# Side chains at a nanobody interface with a nematode papain-family protein

An arginine stood out at this site, a positive charge on a strand beside a patch of valine, isoleucine and aromatic side chains. It belonged to the target, a peptidase C1A papain C-terminal domain-containing protein from the root-knot nematode Meloidogyne incognita. All structures and outcomes here were computed, with each change judged from a predicted interface rather than measured.

The target sequence, possibly one domain of the protein: MALTSVGTLGGEANIKSQLENGPVSAAFVVYEDFNAYTDGVYRHVTGKVKGGHAVVIVGYGTATCNGEKVPFWIIRNSWGPKWGKGGFFYIRRGKDECNIETRGIAYATPKI

The starting nanobody: EVQLVESGGGLVQAGGSLRLSCVASGITLSKRVLAWYRQPPGNERDWVATIYSGGTEYADSVKGRFTVSRDNAKNTLYLQMNSLEPEDTATYYCWDLQKDIWGQGTLVTVSS

Modelled complex:
Amino acid sequence: MALTSVGTLGGEANIKSQLENGPVSAAFVVYEDFNAYTDGVYRHVTGKVKGGHAVVIVGYGTATCNGEKVPFWIIRNSWGPKWGKGGFFYIRRGKDECNIETRGIAYATPKI
Amino acid sequence: EVQLVESGGGLVQAGGSLRLSCVASGITLSKRVLAWYRQPPGNERDWVATIYSGGTEYADSVKGRFTVSRDNAKNTLYLQMNSLEPEDTATYYCWDLQKDIWGQGTLVTVSS
């Protein structure tokens, strides 16, 4: 039986590195304005805290919005396949948006 | 320039099988977050399957019948569709979630 360890170190750079090995469990602070998400790269602008929510980071990318590059994480949500982008959403990357880069980070690390 | 080109669609009898291909140029598909969506006639695009490093996920309507995979040597994403039903009739699209780029689509028609 292969041994694995659980890593919990957050931060944009480490999460990007760990995604080479598989998905990263995370959580984020959900605000009221997240309820309206359908597409695009989410960033909190208005509304009060609704609570924390566990999700899975599966990848990352960069969009171009009005000629500017917007880094994002690709997040698997648990609200069904008709929600968001086929059950997924994008959230700003590199700014610890809603604590996505620091809250509840966990991943399996294959042993050496 | 990044391009995704789907192929393998066509007419197939219910209960049959078909394999769709999505060939990428301008990017390397290994370890990327990639998805299949379909658009039934007169309807919105519906999520079918997603593949990412360490995992795959499927819409409930296709679980056990469809398999998403990738061949890194051929830089190609596949969708193996078994036990096809008339409700699977749609134009099928591949999607690179990291670049937010879609292919042109390939039509699948399942006759009873």

Numbering ran sequentially along each chain, without an antibody numbering scheme. The arginine was target R76, and the nearby patch included V58, I74, F88 and Y90. The binder met this surface with all three CDR loops and part of its framework. Each variant was built on the baseline, the best design up to that point, and compared with it.

## K31R and L97V

K31R with L97V seemed to diminish predicted affinity sharply. Binder K31, in CDR1, had formed a salt bridge with target E20. Binder L97, in CDR3, had rested against target I74 and hydrogen-bonded through its backbone to Y90. The variant had no reliable placement, so its contacts were unknown. Arginine preserved the charge, whereas valine branched closer to the backbone and may have fitted poorly. The starting design remained the baseline.

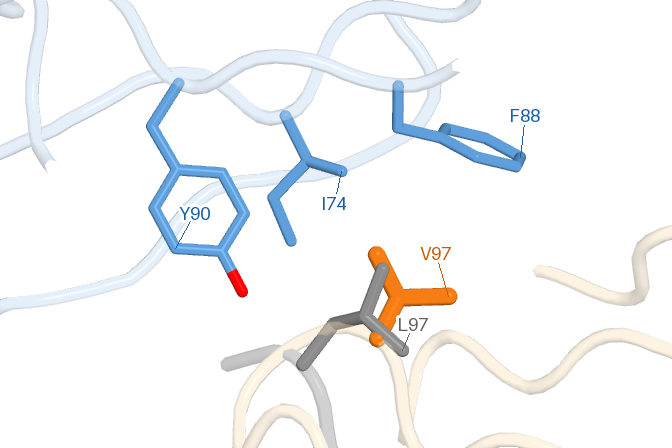
L97V is shown near target I74, F88 and Y90, with the old side chain gray, the new one orange and the target's residues blue. The close-ups each come from a single predicted structure, whose polar contacts are dashed; the text follows the consensus of the predictions, so the two can differ.

## T50F and L97W

Next to the baseline, the T50F and L97W variant was predicted to bind far worse. Binder T50, in CDR2, had lain against target F88, and L97 against I74. Both replacements brought large aromatic rings that may have crowded these contacts. No trustworthy complex emerged, and the pair was dropped.

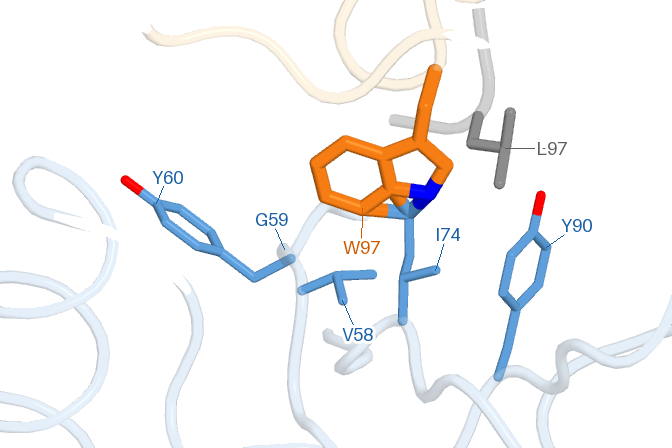
L97W is shown with target V58, Y60, I74 and Y90.

## Y52R and E57Y

Two changes were made in CDR2, Y52R and E57Y, and the computed outcome was a steep decline. Binder Y52 had contacted target P23 and V58 and hydrogen-bonded to R76, while binder E57 had formed a salt bridge with that arginine. Removing its acidic partner and adding a positive charge nearby plausibly disfavored binding, although the variant's position was too uncertain to tell. Neither change was kept.

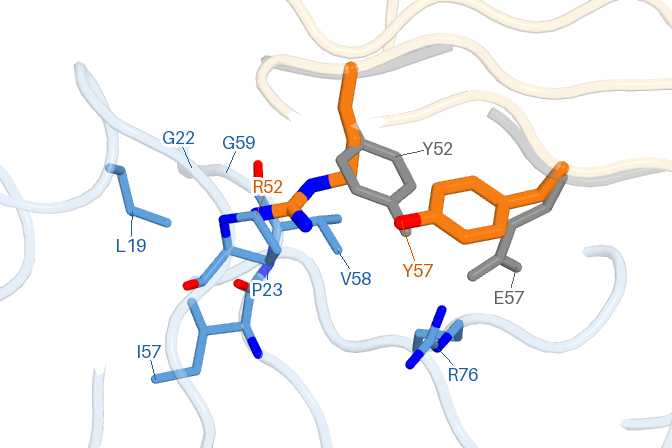
Y52R and E57Y are laid onto the earlier design's pose near target P23, V58 and R76.

## K31N and L97F

K31N and L97F rendered the modelled binder much less sticky toward the target. Asparagine lacked the charge and reach with which binder K31 had paired with target E20, and phenylalanine put a rigid ring where leucine had met I74. Either could explain why the complex became uncertain. The baseline stood.

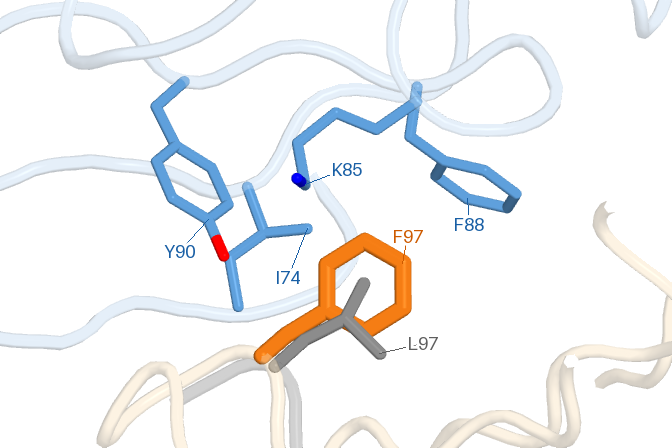
L97F is shown among target I74, K85, F88 and Y90.

## V33Y and D100E

Predicted affinity for the V33Y and D100E variant went down a long way. Binder V33, in CDR1, had nestled against target V58 and I74, whereas binder D100, in CDR3, had only grazed K85 and Y90. With no dependable structure, the cause stayed open, but the bulk of tyrosine seemed a likelier problem than a slightly longer acid. Both were discarded.

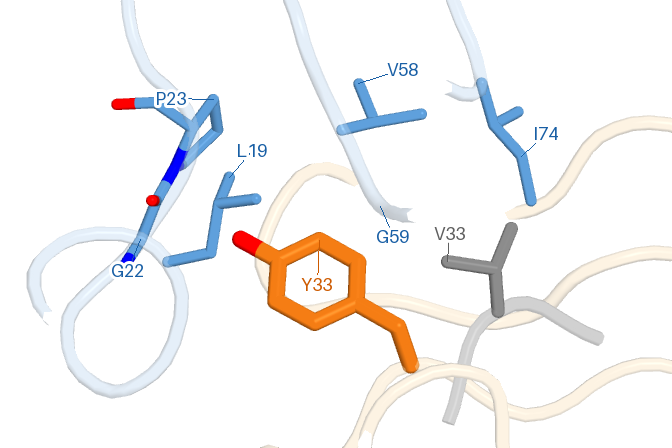
V33Y is shown near target P23, V58 and I74.

## S53D and E57M

The next pair, S53D and E57M, worsened predicted binding greatly. Binder S53, in CDR2, had hydrogen-bonded to the backbone of target E20, so aspartate risked bringing two acids together. Methionine could not replace the salt bridge from binder E57 to target R76. The variant found no convincing position and was set aside.

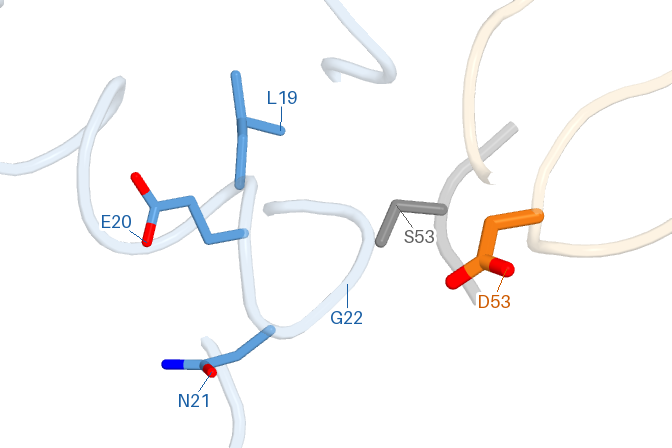
S53D is shown beside target L19, E20, N21 and G22.

## Y52K and L97F

Y52K with L97F appeared to weaken modelled affinity severely. Lysine removed the binder ring that had covered target P23 and V58, and probably brought a positive charge near R76. Phenylalanine again enlarged the side chain facing I74. The new arrangement was unresolved, and the baseline was retained.

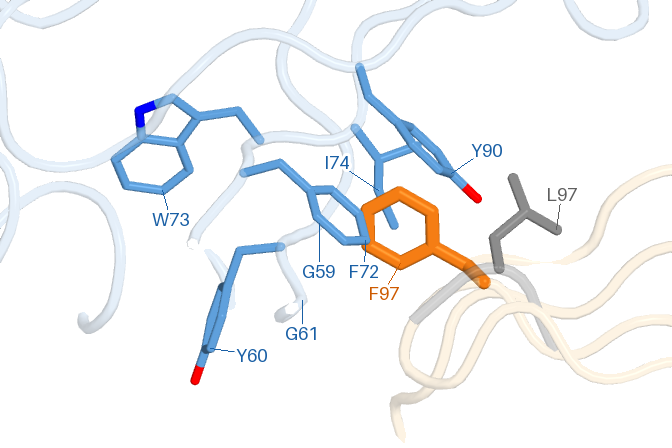
L97F is laid onto the earlier design's pose near target Y60, F72, I74 and Y90.

## L97M and Q98F

Compared with the baseline, the L97M and Q98F variant was expected to bind far worse. Both original CDR3 residues had touched target I74, and binder Q98 had also hydrogen-bonded to the backbone of target Y60. Methionine was longer than leucine, and phenylalanine offered no polar side-chain group, so fit or hydrogen bonding may have suffered. No credible complex was obtained, and neither change survived.

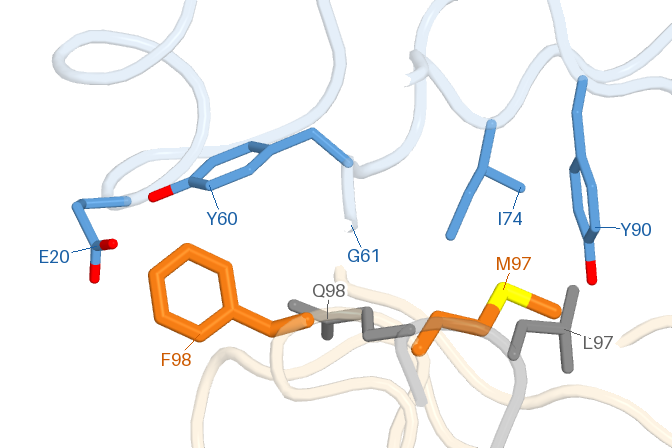
L97M and Q98F are shown with target Y60, G61, I74 and Y90.

## S53V and G54S

The CDR2 changes S53V and G54S brought an improvement in predicted binding. Binder residue 53 traded its hydrogen bond to the backbone of target E20 for packing against that residue. G54 had brushed target P23, and S54 lightly touched N21 and G22 as well. In the framework, binder D46 gained a salt bridge with target K82. The loop may have seated better, though neither change could be credited alone. This variant became the baseline.

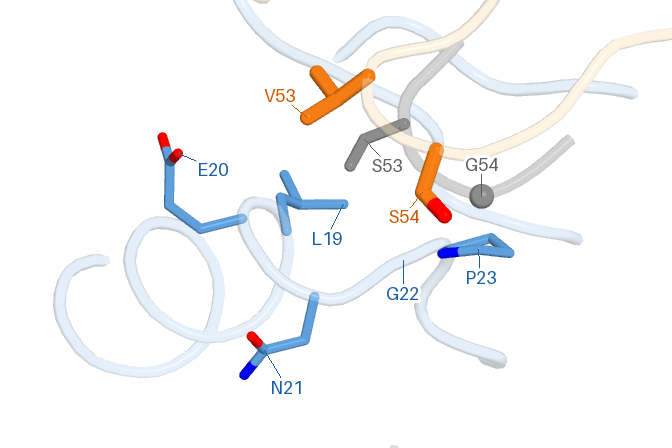
S53V and G54S are shown beside target E20, N21, G22 and P23.

## E57D and L97A

E57D and L97A made the binder stickier toward the target in the prediction. The shorter binder D57 kept the salt bridge to target R76. L97 had by then been touching both I74 and F88 of the target, and alanine retained the I74 contact and the backbone hydrogen bond to Y90. Binder W95 lost its contact with target K85.

These losses did not explain the gain, but smaller side chains may have let the surfaces settle together with less strain. Both changes entered the baseline.

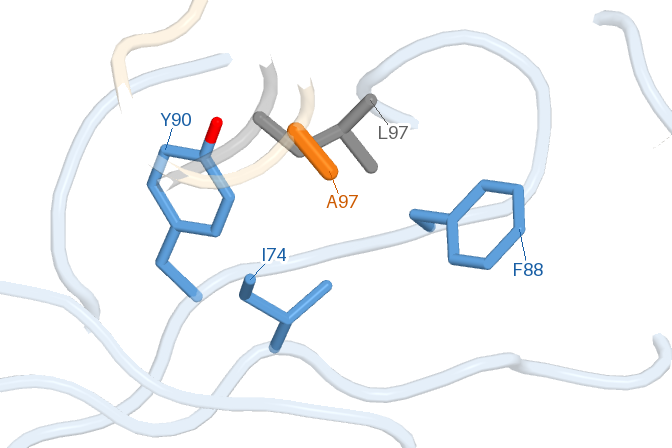
L97A is shown near target I74, F88 and Y90.

## K31R and K99G

Predicted affinity for the K31R and K99G variant went up. Binder R31 maintained the salt bridge with target E20, and binder V33 picked up a contact with I74 that the baseline lacked. Position 99 in CDR3 had no lasting target contact either way, so any effect of glycine was probably indirect, perhaps through loop shape. Both were carried forward. Arginine's acceptability here also cast suspicion on L97V in the first variant, although the backgrounds differed.

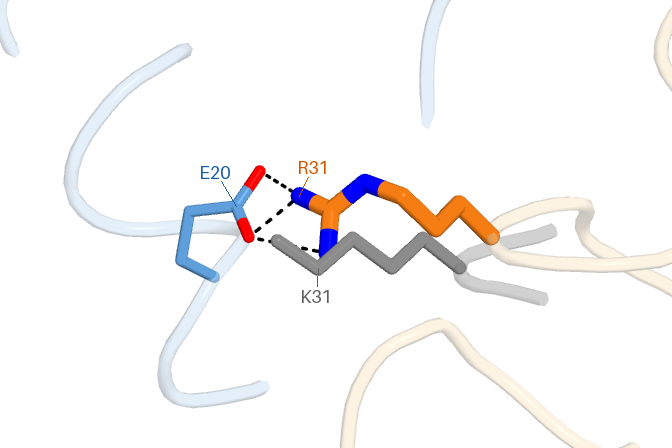
K31R is shown with target E20.

## Y52N and D100T

Y52N together with D100T worsened computed binding considerably. Asparagine was too small to be expected to reproduce binder Y52's contacts with target P23, V58 and R76. In this baseline, binder D100 lay against target Y90 and formed a salt bridge with K85, despite sitting near the like charge of D39. Threonine removed attraction and repulsion alike. The variant could not be placed with confidence, and the baseline held.

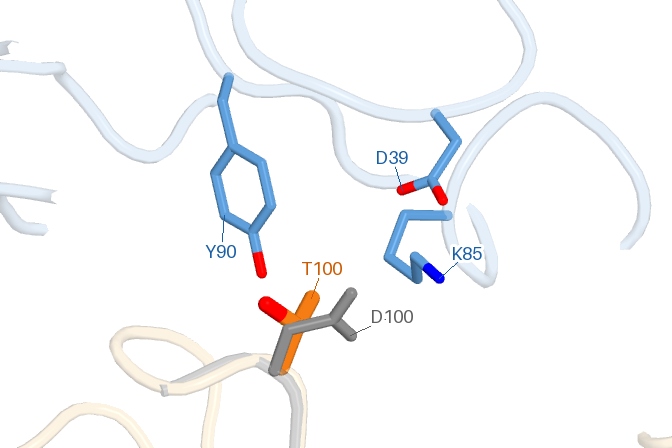
D100T is laid onto the earlier design's pose near target D39, K85 and Y90.

## R31K and S54G

The reversions R31K and S54G seemed to reduce predicted affinity greatly. Binder K31 still paired with target E20, but G54 only skimmed G22 and P23, where S54 had rested on N21. Binder Y37 gained a hydrogen bond to the target K85 backbone and W47 met P81, while binder E44 lost target K82 and W95 lost F88. Serine may have helped position the whole binder, though lysine could also have contributed. R31 and S54 stayed.

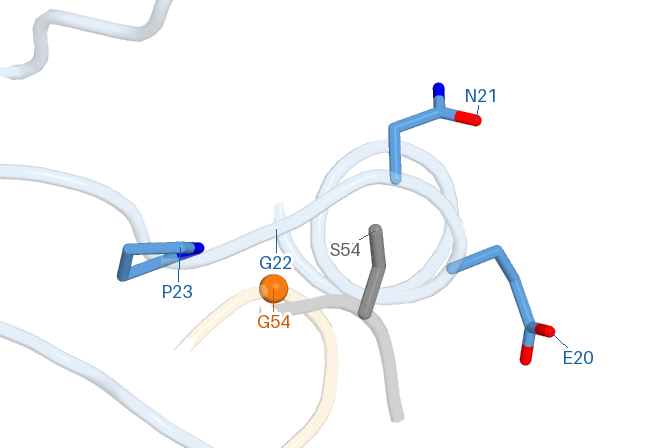
S54G is shown beside target E20, N21, G22 and P23.

## S54G and D100Y

Against the baseline, the S54G and D100Y variant was predicted to bind much worse. Binder Y100 gave up the salt bridge to target K85, but hydrogen-bonded to D39 and the G40 backbone and lay against F72 and Y90. Binder R31 added contacts with target E20, and W47 reached P81.

Meanwhile, G54 lost the contact with target N21, binder Y37 lost its hydrogen bond and packing at G86, and binder E44 left K82. The attractive contacts around tyrosine apparently could not offset these losses. S54G was again a suspect, and the pair was rejected.

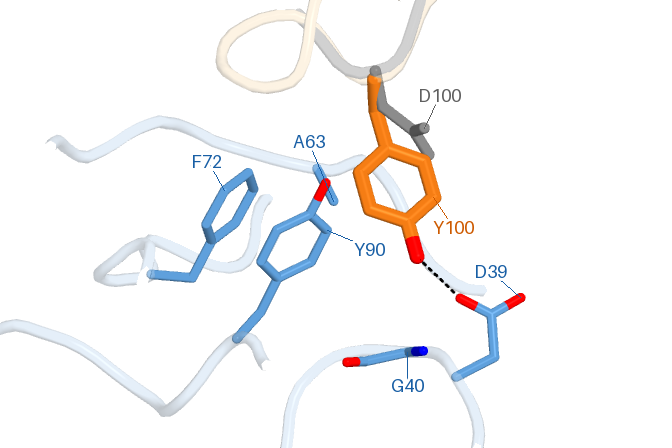
D100Y is shown near target D39, G40, F72 and Y90, with the old binder laid onto the new pose.

## S54D and D100R

With S54D and D100R, the outcome for predicted binding was a large decline. Aspartate put a charge where binder S54 had met target N21, close in sequence to the acidic E20. Arginine might have complemented target D39, but would have repelled K85, the former partner of binder D100. Without a reliable complex these remained conjectures, and the baseline was unchanged.

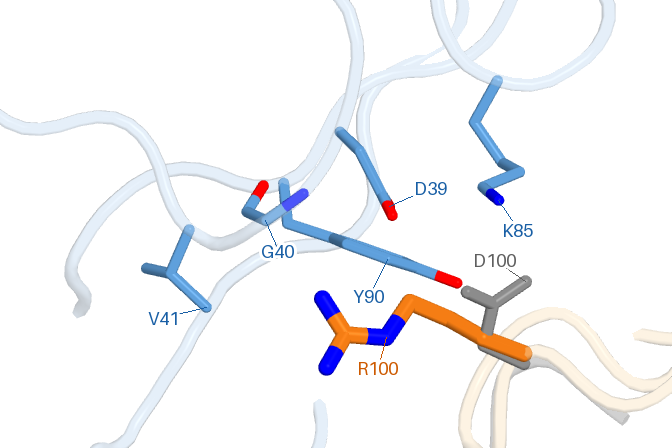
D100R is laid onto the earlier design's pose near target D39, K85 and Y90.

## T50W and A97E

T50W and A97E left the modelled binder far less sticky toward the target. Tryptophan added bulk where binder T50 had met target F88, and glutamate brought a longer, charged side chain where A97 had met hydrophobic I74. Crowding or burial of charge could explain the failure to settle on a binding position. Neither was adopted.

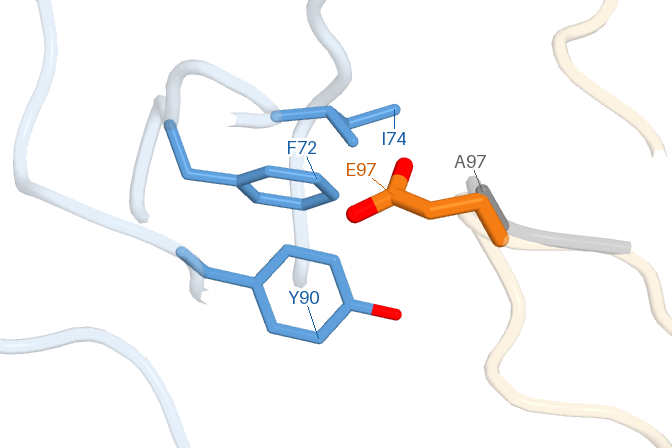
A97E is laid onto the earlier design's pose near target F72, I74 and Y90.

## The resulting design

The best design overall carried K31R, S53V, G54S, E57D, L97A and K99G. It had a confidently modelled interface and was predicted to bind far better than the start.

Its sequence: EVQLVESGGGLVQAGGSLRLSCVASGITLSRRVLAWYRQPPGNERDWVATIYVSGTDYADSVKGRFTVSRDNAKNTLYLQMNSLEPEDTATYYCWDAQGDIWGQGTLVTVSS

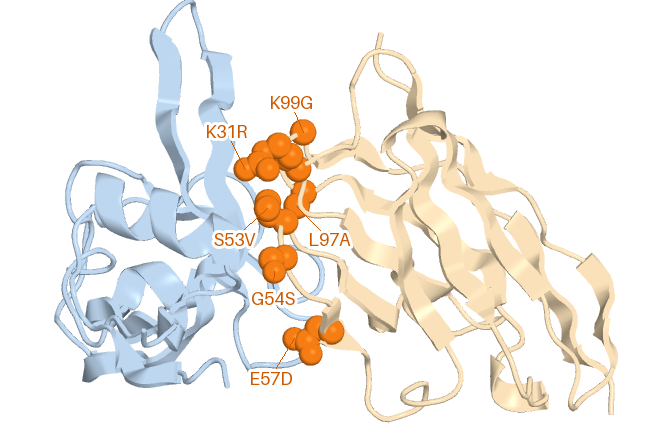
The whole final complex is shown with the target pale blue, the binder pale orange and the side chains that differ from the start as orange spheres.

## What the target wanted from a binder

Because changes came in pairs, the preferences at single positions remained inferences. Over the hydrophobic patch, the predictions favored compact binder side chains: V33 against target V58 and I74, T50 against F88, and A97 against I74 with its backbone bonded to Y90. Binder Y52 supplied a ring for target P23 and V58 and a hydrogen bond to R76, and every variant replacing it fared much worse. Binder W95 covered target F88, while Q98 and Y37 bonded to the target backbone at Y60 and G86.

Around that patch, the predictions favored complementary charges, with binder R31 facing target E20, D57 facing R76, D46 facing K82 and D100 facing K85. Small, uncharged V53 and S54 suited target E20 and N21. The changes to avoid, on this computed evidence, were aromatic bulk at binder positions 33, 50 or 97, an acid at 53, 54 or 97, a return to glycine at 54, and loss of the tyrosine and acid that met target R76.